Binding an exposed strand and its neighbouring helices

An exposed β-strand poses a double chemical problem: its backbone needs hydrogen-bond partners, while the oily and charged side chains around it need a complementary surface. Our target, an anti-sigma factor antagonist from Geodermatophilaceae, offers such a strand beside two helices. The starting design, a 93-residue minibinder, pairs its own first strand with it.

Target sequence: MVRVVTDLLLAEPGLRRLRLDARGVGYLNSAGISVLVQLEKLGRPRGVDLVLVDPPPAVTRPLQASGLWPRFAVEEAPGS

Starting binder: EEYVLHLFLFAVPDISPKKAEKAKKFIEKFAAKLKARASAEDDDKDAPKSIVMLAMGNFFVIILYRIKKDTDKVTKKADKYRKAFAKLIKKLQ

Here is the predicted structure of the unmutated complex.
């Protein structure tokens, strides 16, 4: 997953935003948390914003428990 | 010119490796259809490109859009595809 996003960043120099919609998540495992952290770190020096859109408790609770929650910007879905 | 990468995360706990491979195959076919539609040169330059991955019981849908600005039109299209993929994943459970 991280390599696919890296390839997209190299192929698409105009990429400015990663919007993550996890409303379908009932459970987020440690591999998924690791991917989110890697994506945030990958985008940061390239000026690409990682934004969580309406994250449910199944996403926010594991991030809070691991101390990683403050690393992520949050945004409401349009039309709500 | 700008791009937005929409990431859709779906949790698929307890999925067997065989079901995970079937899910990957179905979604790769759907992604190929999206890519072919974008290549057909319709007037909507916000046509999506899609890439799909499975990782450790999570299911990721990646849709890349080229946009002139961040608009509700792109978000509505992304939400349409999110719902279609959610139905597909539910069918494979």
């Amino acid at each position: 997953m991280v390599r696919v996003v890296t390839d997209l960043l190299l192929a698409e120099p105009g990429l400015r935003r990663l919007r993550l919609d996890a409303r379908g998540v009932g459970y987020l495992n440690s591999a998924g948390i690791s991917v989110l952290v890697q994506l945030e770190k990958l985008g940061r020096p390239r000026g690409v914003d990682l934004v969580l859109v309406d994250p449910p408790p199944a996403v926010t609770r594991p991030l809070q428990a691991s101390g990683l929650w403050p690393r992520f910007a949050v945004e409401e879905a349009p039309g709500s | 010119e700008e791009y937005v990468l929409h990431l859709f995360l779906f949790a698929v706990p307890d999925i067997s490796p065989k079901k995970a491979e079937k899910a990957k195959k179905f979604i790769e076919k759907f992604a190929a259809k999206l890519k072919a539609r974008a290549s057909a040169e319709d007037d909507d330059k916000d046509a999506p490109k899609s890439i799909v991955m499975l990782a450790m019981g999570n299911f990721f849908v990646i849709i890349l859009y080229r946009i002139k600005k961040d608009t509700d039109k792109v978000t509505k299209k992304a939400d349409k595809y999110r719902k279609a993929f959610a139905k597909l994943i539910k069918k494979l459970q």

All structures and outcomes here come from computed predictions, and no affinity is measured. Every mutation is in the binder, and each mutant is compared with the parent sequence, the best design so far.

1. We begin with lysine in place of Thr75, a residue of the second helix that rests against target Pro78. Predicted affinity worsens sharply, and threonine stays. The binder can no longer be placed with confidence, so contacts cannot explain the loss, though a long, charged side chain may fit poorly here.

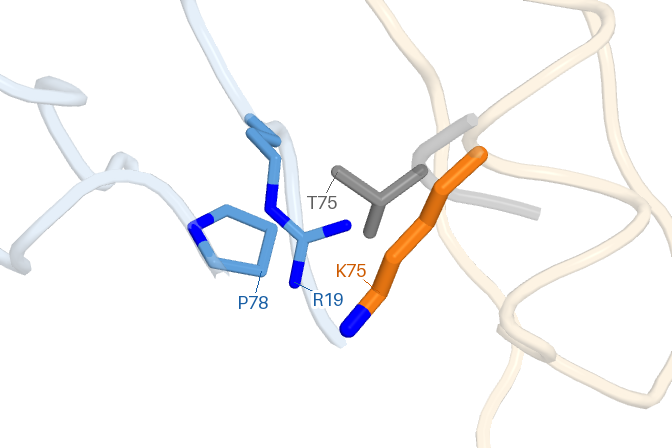
Lysine in place of Thr75 near target Arg19 and Pro78, with the old side chain gray, the new one orange and target residues blue. Dashes in these pictures mark polar contacts in a single prediction; the discussion ignores those that don't recur across predictions.

2. Next comes lysine in place of Tyr3, which lies in the first strand, touches target Glu12, Gly14 and Leu15, and hydrogen-bonds to that glutamate. The computed change in binding is an increase, and this mutant becomes the parent sequence. Lys3 touches target Gly14 and pairs backbones with target Arg16 and Arg17. Elsewhere, binder Leu7, Leu54 and Phe59 gain contacts, so the benefit may come from a resettling of the whole sheet.

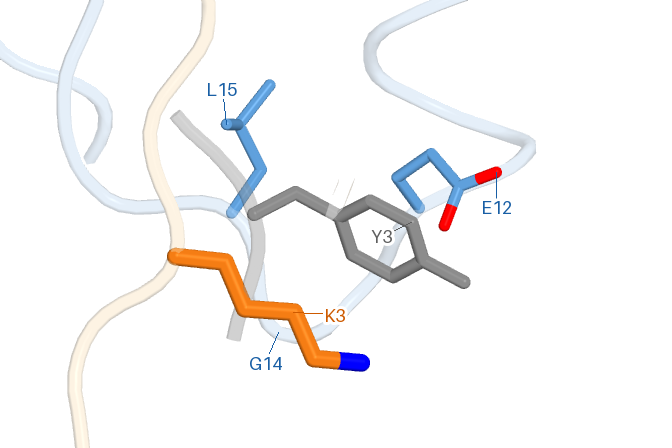
Lysine in place of Tyr3, with target Glu12, Gly14 and Leu15.

3. Consider glutamine in place of Leu54, a second-strand residue lying against target Met1 and Val4. Bearing this mutation, the binder is predicted to bind less strongly, and the parent sequence stands. Glutamine only grazes target Met1, and binder Leu7 loses target Leu18 and Leu39. In this background, hydrophobic packing seems to suffer.

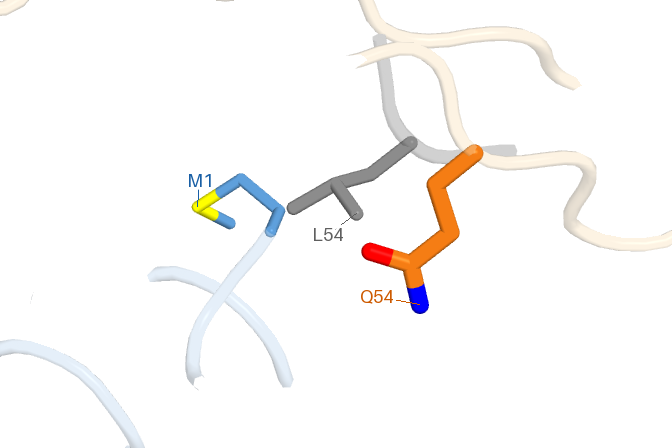
Glutamine in place of Leu54 near target Met1, with the old binder overlaid on the new pose.

4. This mutant has serine in place of Ala11 and leucine in place of both Phe59 and Tyr65. The alanine touches target Tyr27, the phenylalanine covers much of target Tyr27 to Gly32, and the tyrosine meets target Leu8 and hydrogen-bonds to target Glu12. Modelled binding heads steeply downward, and none is kept. Ser11 gains hydrogen bonds to the target backbone, but Leu59 merely brushes target Gly32, and Leu65 cannot hydrogen-bond to the glutamate. Losing the aromatic rings may be costly, although the mutations are not separated.

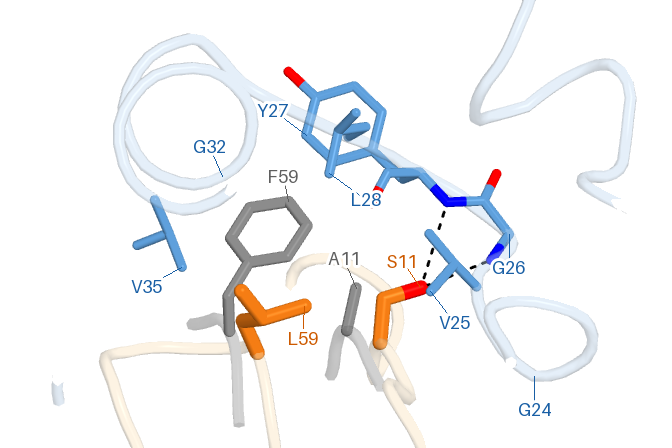
Serine in place of Ala11 and leucine in place of Phe59, with target Gly24 to Leu28, Gly32 and Val35.

5. Now take isoleucine in place of Leu7, valine in place of Met53 and glutamine in place of Leu54. Leu7 sits among target Leu18, Leu20 and Leu39, Met53 has no lasting contact, and Leu54 meets target Met1 and Val4. If we introduce all three, we see tighter predicted binding, and all enter the parent sequence. Ile7 retains the strand pairing and target Leu20 and Leu39, Val53 stays off the interface, and Gln54 hydrogen-bonds to the backbone of target Met1. Since Gln54 alone is unfavorable, its companions probably offset or alter its effect.

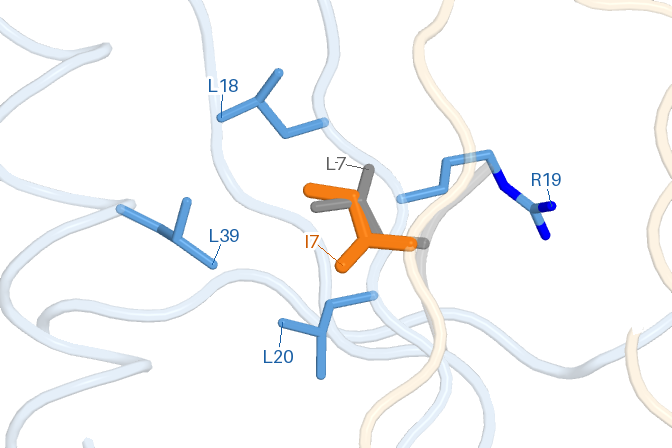
Isoleucine in place of Leu7, with target Leu18, Arg19, Leu20 and Leu39.

6. Here we put methionine in place of Val4, lysine in place of Leu9 and proline in place of Arg82. Val4 touches target Arg17 and Arg19, Leu9 nestles against target Leu20, Ala22 and Val25, and Arg82 forms a salt bridge with target Asp21. Should these be adopted, the target is expected to be held far more weakly, so they are dropped. No reliable pose emerges. Burying a charge or putting proline in a helix could each be responsible.

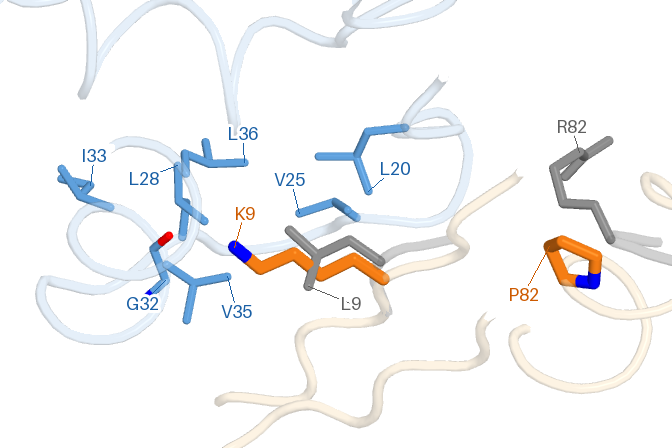
Lysine in place of Leu9 and proline in place of Arg82, with target residues including Leu20, Val25 and Val35.

7. Proline in place of Ile67 alters a loop residue that leans on target Glu12. Predicted affinity worsens greatly, and isoleucine stays. Proline makes no lasting contact, and binder Asp70 loses its salt bridge to target Arg17. Lost packing is a plausible cause, perhaps compounded by a stiffer loop.

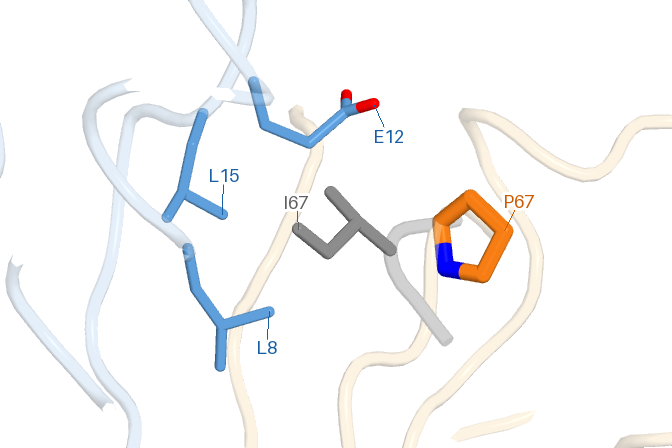
Proline in place of Ile67, with target Leu8, Glu12 and Leu15.

8. Leucine in place of Val61 enlarges a third-strand side chain touching target Met1 and Val35. The computed change in binding is essentially none, and the parent sequence stands. Leucine lightly touches target Leu20, Val35 and Leu39, while binder Ala11 gains target Tyr27. The gains and losses may simply balance.

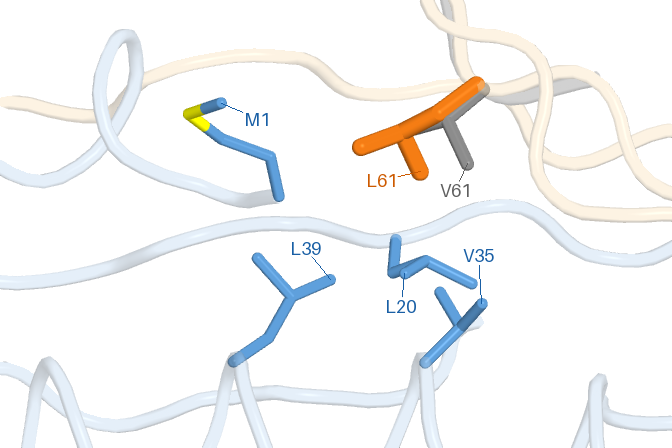
Leucine in place of Val61, with target Met1, Leu20, Val35 and Leu39.

9. Valine in place of Leu5 changes a first-strand residue set among target Leu8, Leu15 and Leu18. Bearing valine, the binder is predicted to bind much less strongly, so leucine remains. Valine keeps the same neighbours and backbone bonds, though binder Lys3 loses its pairing with target Arg17. A side chain branched close to the backbone probably fills this hollow less well.

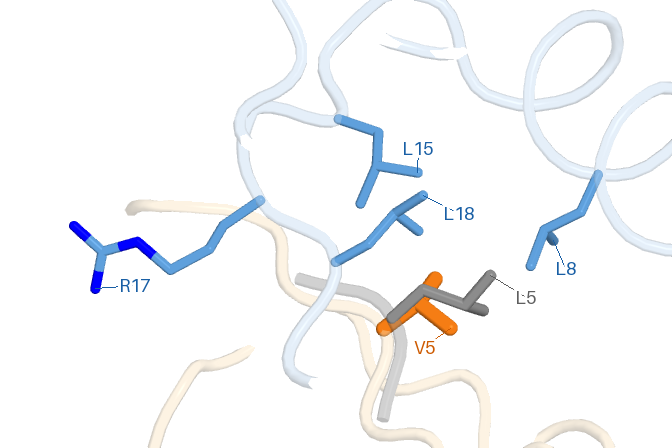
Valine in place of Leu5, with target Leu8, Leu15, Arg17 and Leu18.

10. Further along that strand we try valine in place of Ile7, which contacts target Leu20 and Leu39. The direction of modelled binding is sharply downward, and isoleucine is retained. Valine keeps its backbone pairing and touches target Leu18 and Leu20, but misses target Leu39. One carbon fewer apparently leaves it short of the target helix.

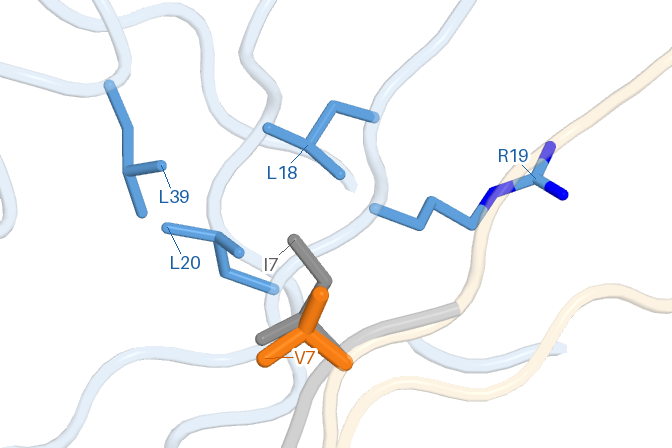
Valine in place of Ile7, with target Leu18, Arg19, Leu20 and Leu39.

11. The next mutation is glycine in place of Phe59, whose ring spans target Val25, Leu28, Asn29, Ala31 and Gly32. If we introduce it, we see far looser predicted binding, and the parent sequence stands. Glycine has no stable target contact. The ring likely supplies a broad hydrophobic cover, and glycine may also loosen the binder's third strand.

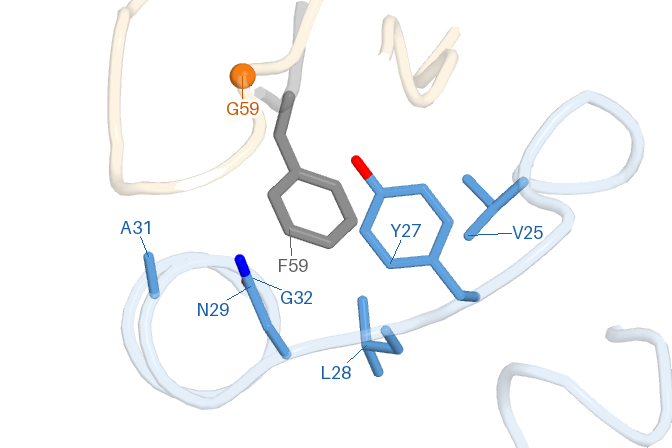
Glycine in place of Phe59, with target Val25, Tyr27, Leu28, Asn29, Ala31 and Gly32.

12. Serine in place of Met56 changes a second-strand residue that reaches target Met1 and Val35. Should it be adopted, the target is expected to be held much more weakly, so methionine stays. Serine reaches neither partner and is presumably too short and polar for this oily patch.

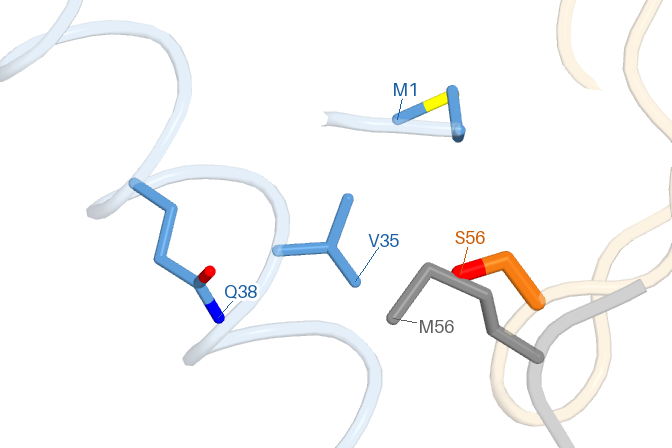
Serine in place of Met56, with target Met1, Val35 and Gln38.

13. We return to the loop with arginine in place of Ile67, the neighbour of target Glu12. Predicted affinity worsens markedly, and the mutation is dropped. Despite its opposite charge, arginine forms no lasting contact with the glutamate, and binder Lys3 loses its backbone pairing. As with proline, the result suggests that isoleucine's packing matters.

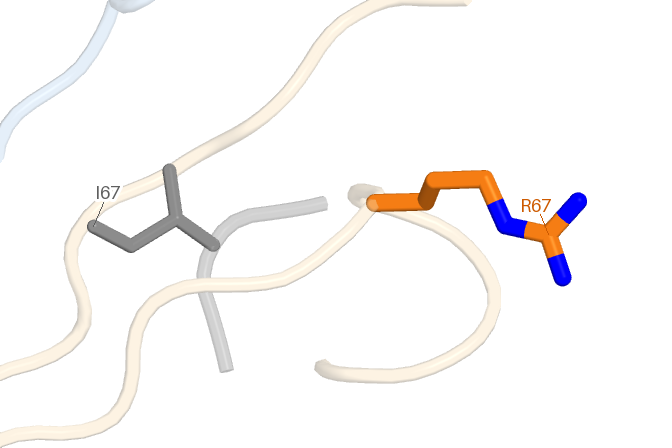
Arginine in place of Ile67, with the old binder overlaid on the new pose and no target residue near enough to draw.

14. Serine in place of Glu1 alters the binder's first residue, which only skims target Gly14. The computed change in binding is an increase, giving a new parent sequence. Serine has no steady partner, although binder Ala11 gains target Tyr27. The contacts do not clearly explain this improvement.

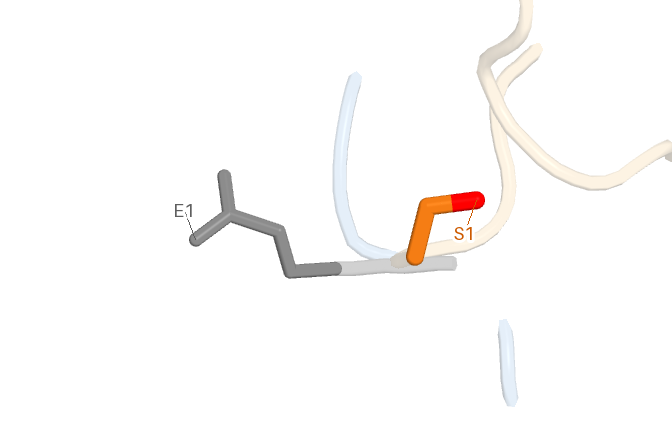
Serine in place of Glu1, with the old binder overlaid on the new pose and no target residue near enough to draw.

15. Now consider isoleucine in place of Val61, which touches target Met1 and Val35. Bearing this mutation, the binder is predicted to bind less strongly, and valine stays. Isoleucine retains only target Met1, and binder Ala11 loses target Tyr27. Because leucine is tolerated here, shape seems a likelier cause than size.

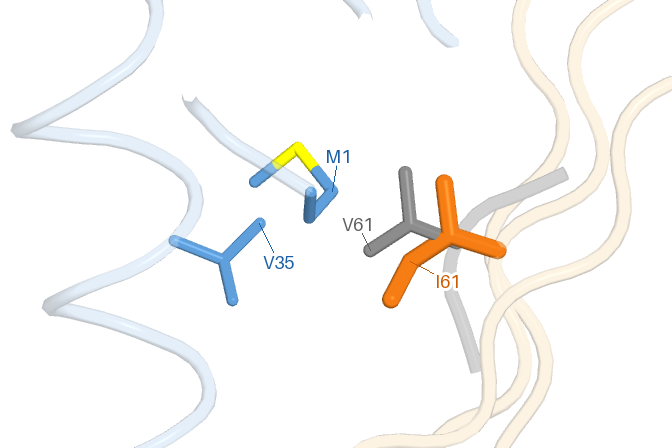
Isoleucine in place of Val61, with target Met1 and Val35.

16. This mutant has isoleucine in place of Leu5, glutamine in place of His6 and leucine in place of Tyr65. Leu5 meets target Leu8, Leu15 and Leu18, His6 touches target Arg19, and Tyr65 lies on target Leu8 and hydrogen-bonds to target Glu12. Modelled binding moves far downward, and none is kept. Gln6 hydrogen-bonds to target Arg19, but Ile5 loses its pairing with target Arg17, and Leu65 leaves the interface. Branching near the backbone at position 5 and the missing tyrosine are both suspects, though neither is isolated.

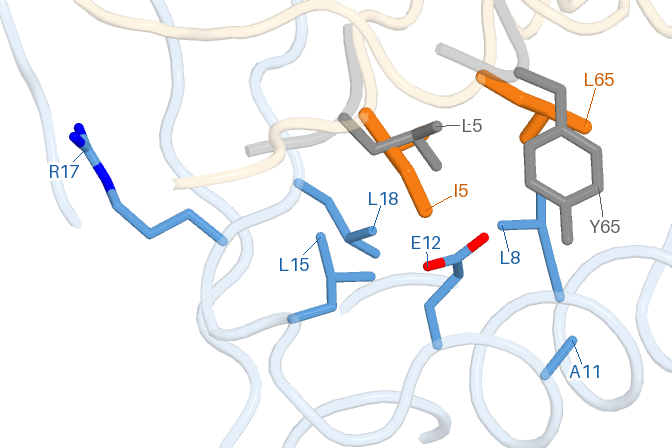
Isoleucine in place of Leu5 and leucine in place of Tyr65, with target residues including Leu8, Glu12, Leu15 and Leu18.

The best design overall is mutant 14, which carries Ser1, Lys3, Ile7, Val53 and Gln54. Its interface is confidently modelled, and it is predicted to bind far better than the starting design.

Final binder: SEKVLHIFLFAVPDISPKKAEKAKKFIEKFAAKLKARASAEDDDKDAPKSIVVQAMGNFFVIILYRIKKDTDKVTKKADKYRKAFAKLIKKLQ

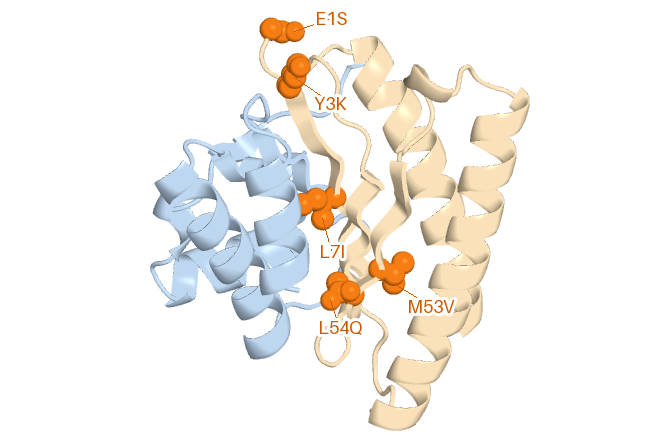
The final complex, with the target pale blue, the binder pale orange and side chains that differ from the start as orange spheres.

What does this target want? The predictions favor a strand that pairs with the target backbone from Arg16 to Gly24 and carries well-fitted hydrophobic side chains: leucine at binder position 5, isoleucine or leucine at 7, and probably leucine at 9. Beside that strand they favor a long nonpolar residue at 56, an aromatic ring at 59, valine or leucine at 61, and isoleucine at 67. Tyr65, with its hydrogen bond to target Glu12, also appears useful, although it is only ever changed alongside other residues.

At the binder's margins, the predictions prefer Ser1, Lys3 and Thr75, and the best model retains salt bridges from binder Lys49, Asp70, Asp79 and Arg82. They disfavor shortening the central hydrophobic side chains, putting proline or arginine at 67, and putting lysine at 75. Along the paired strand, even one missing carbon can cost a great deal of predicted binding.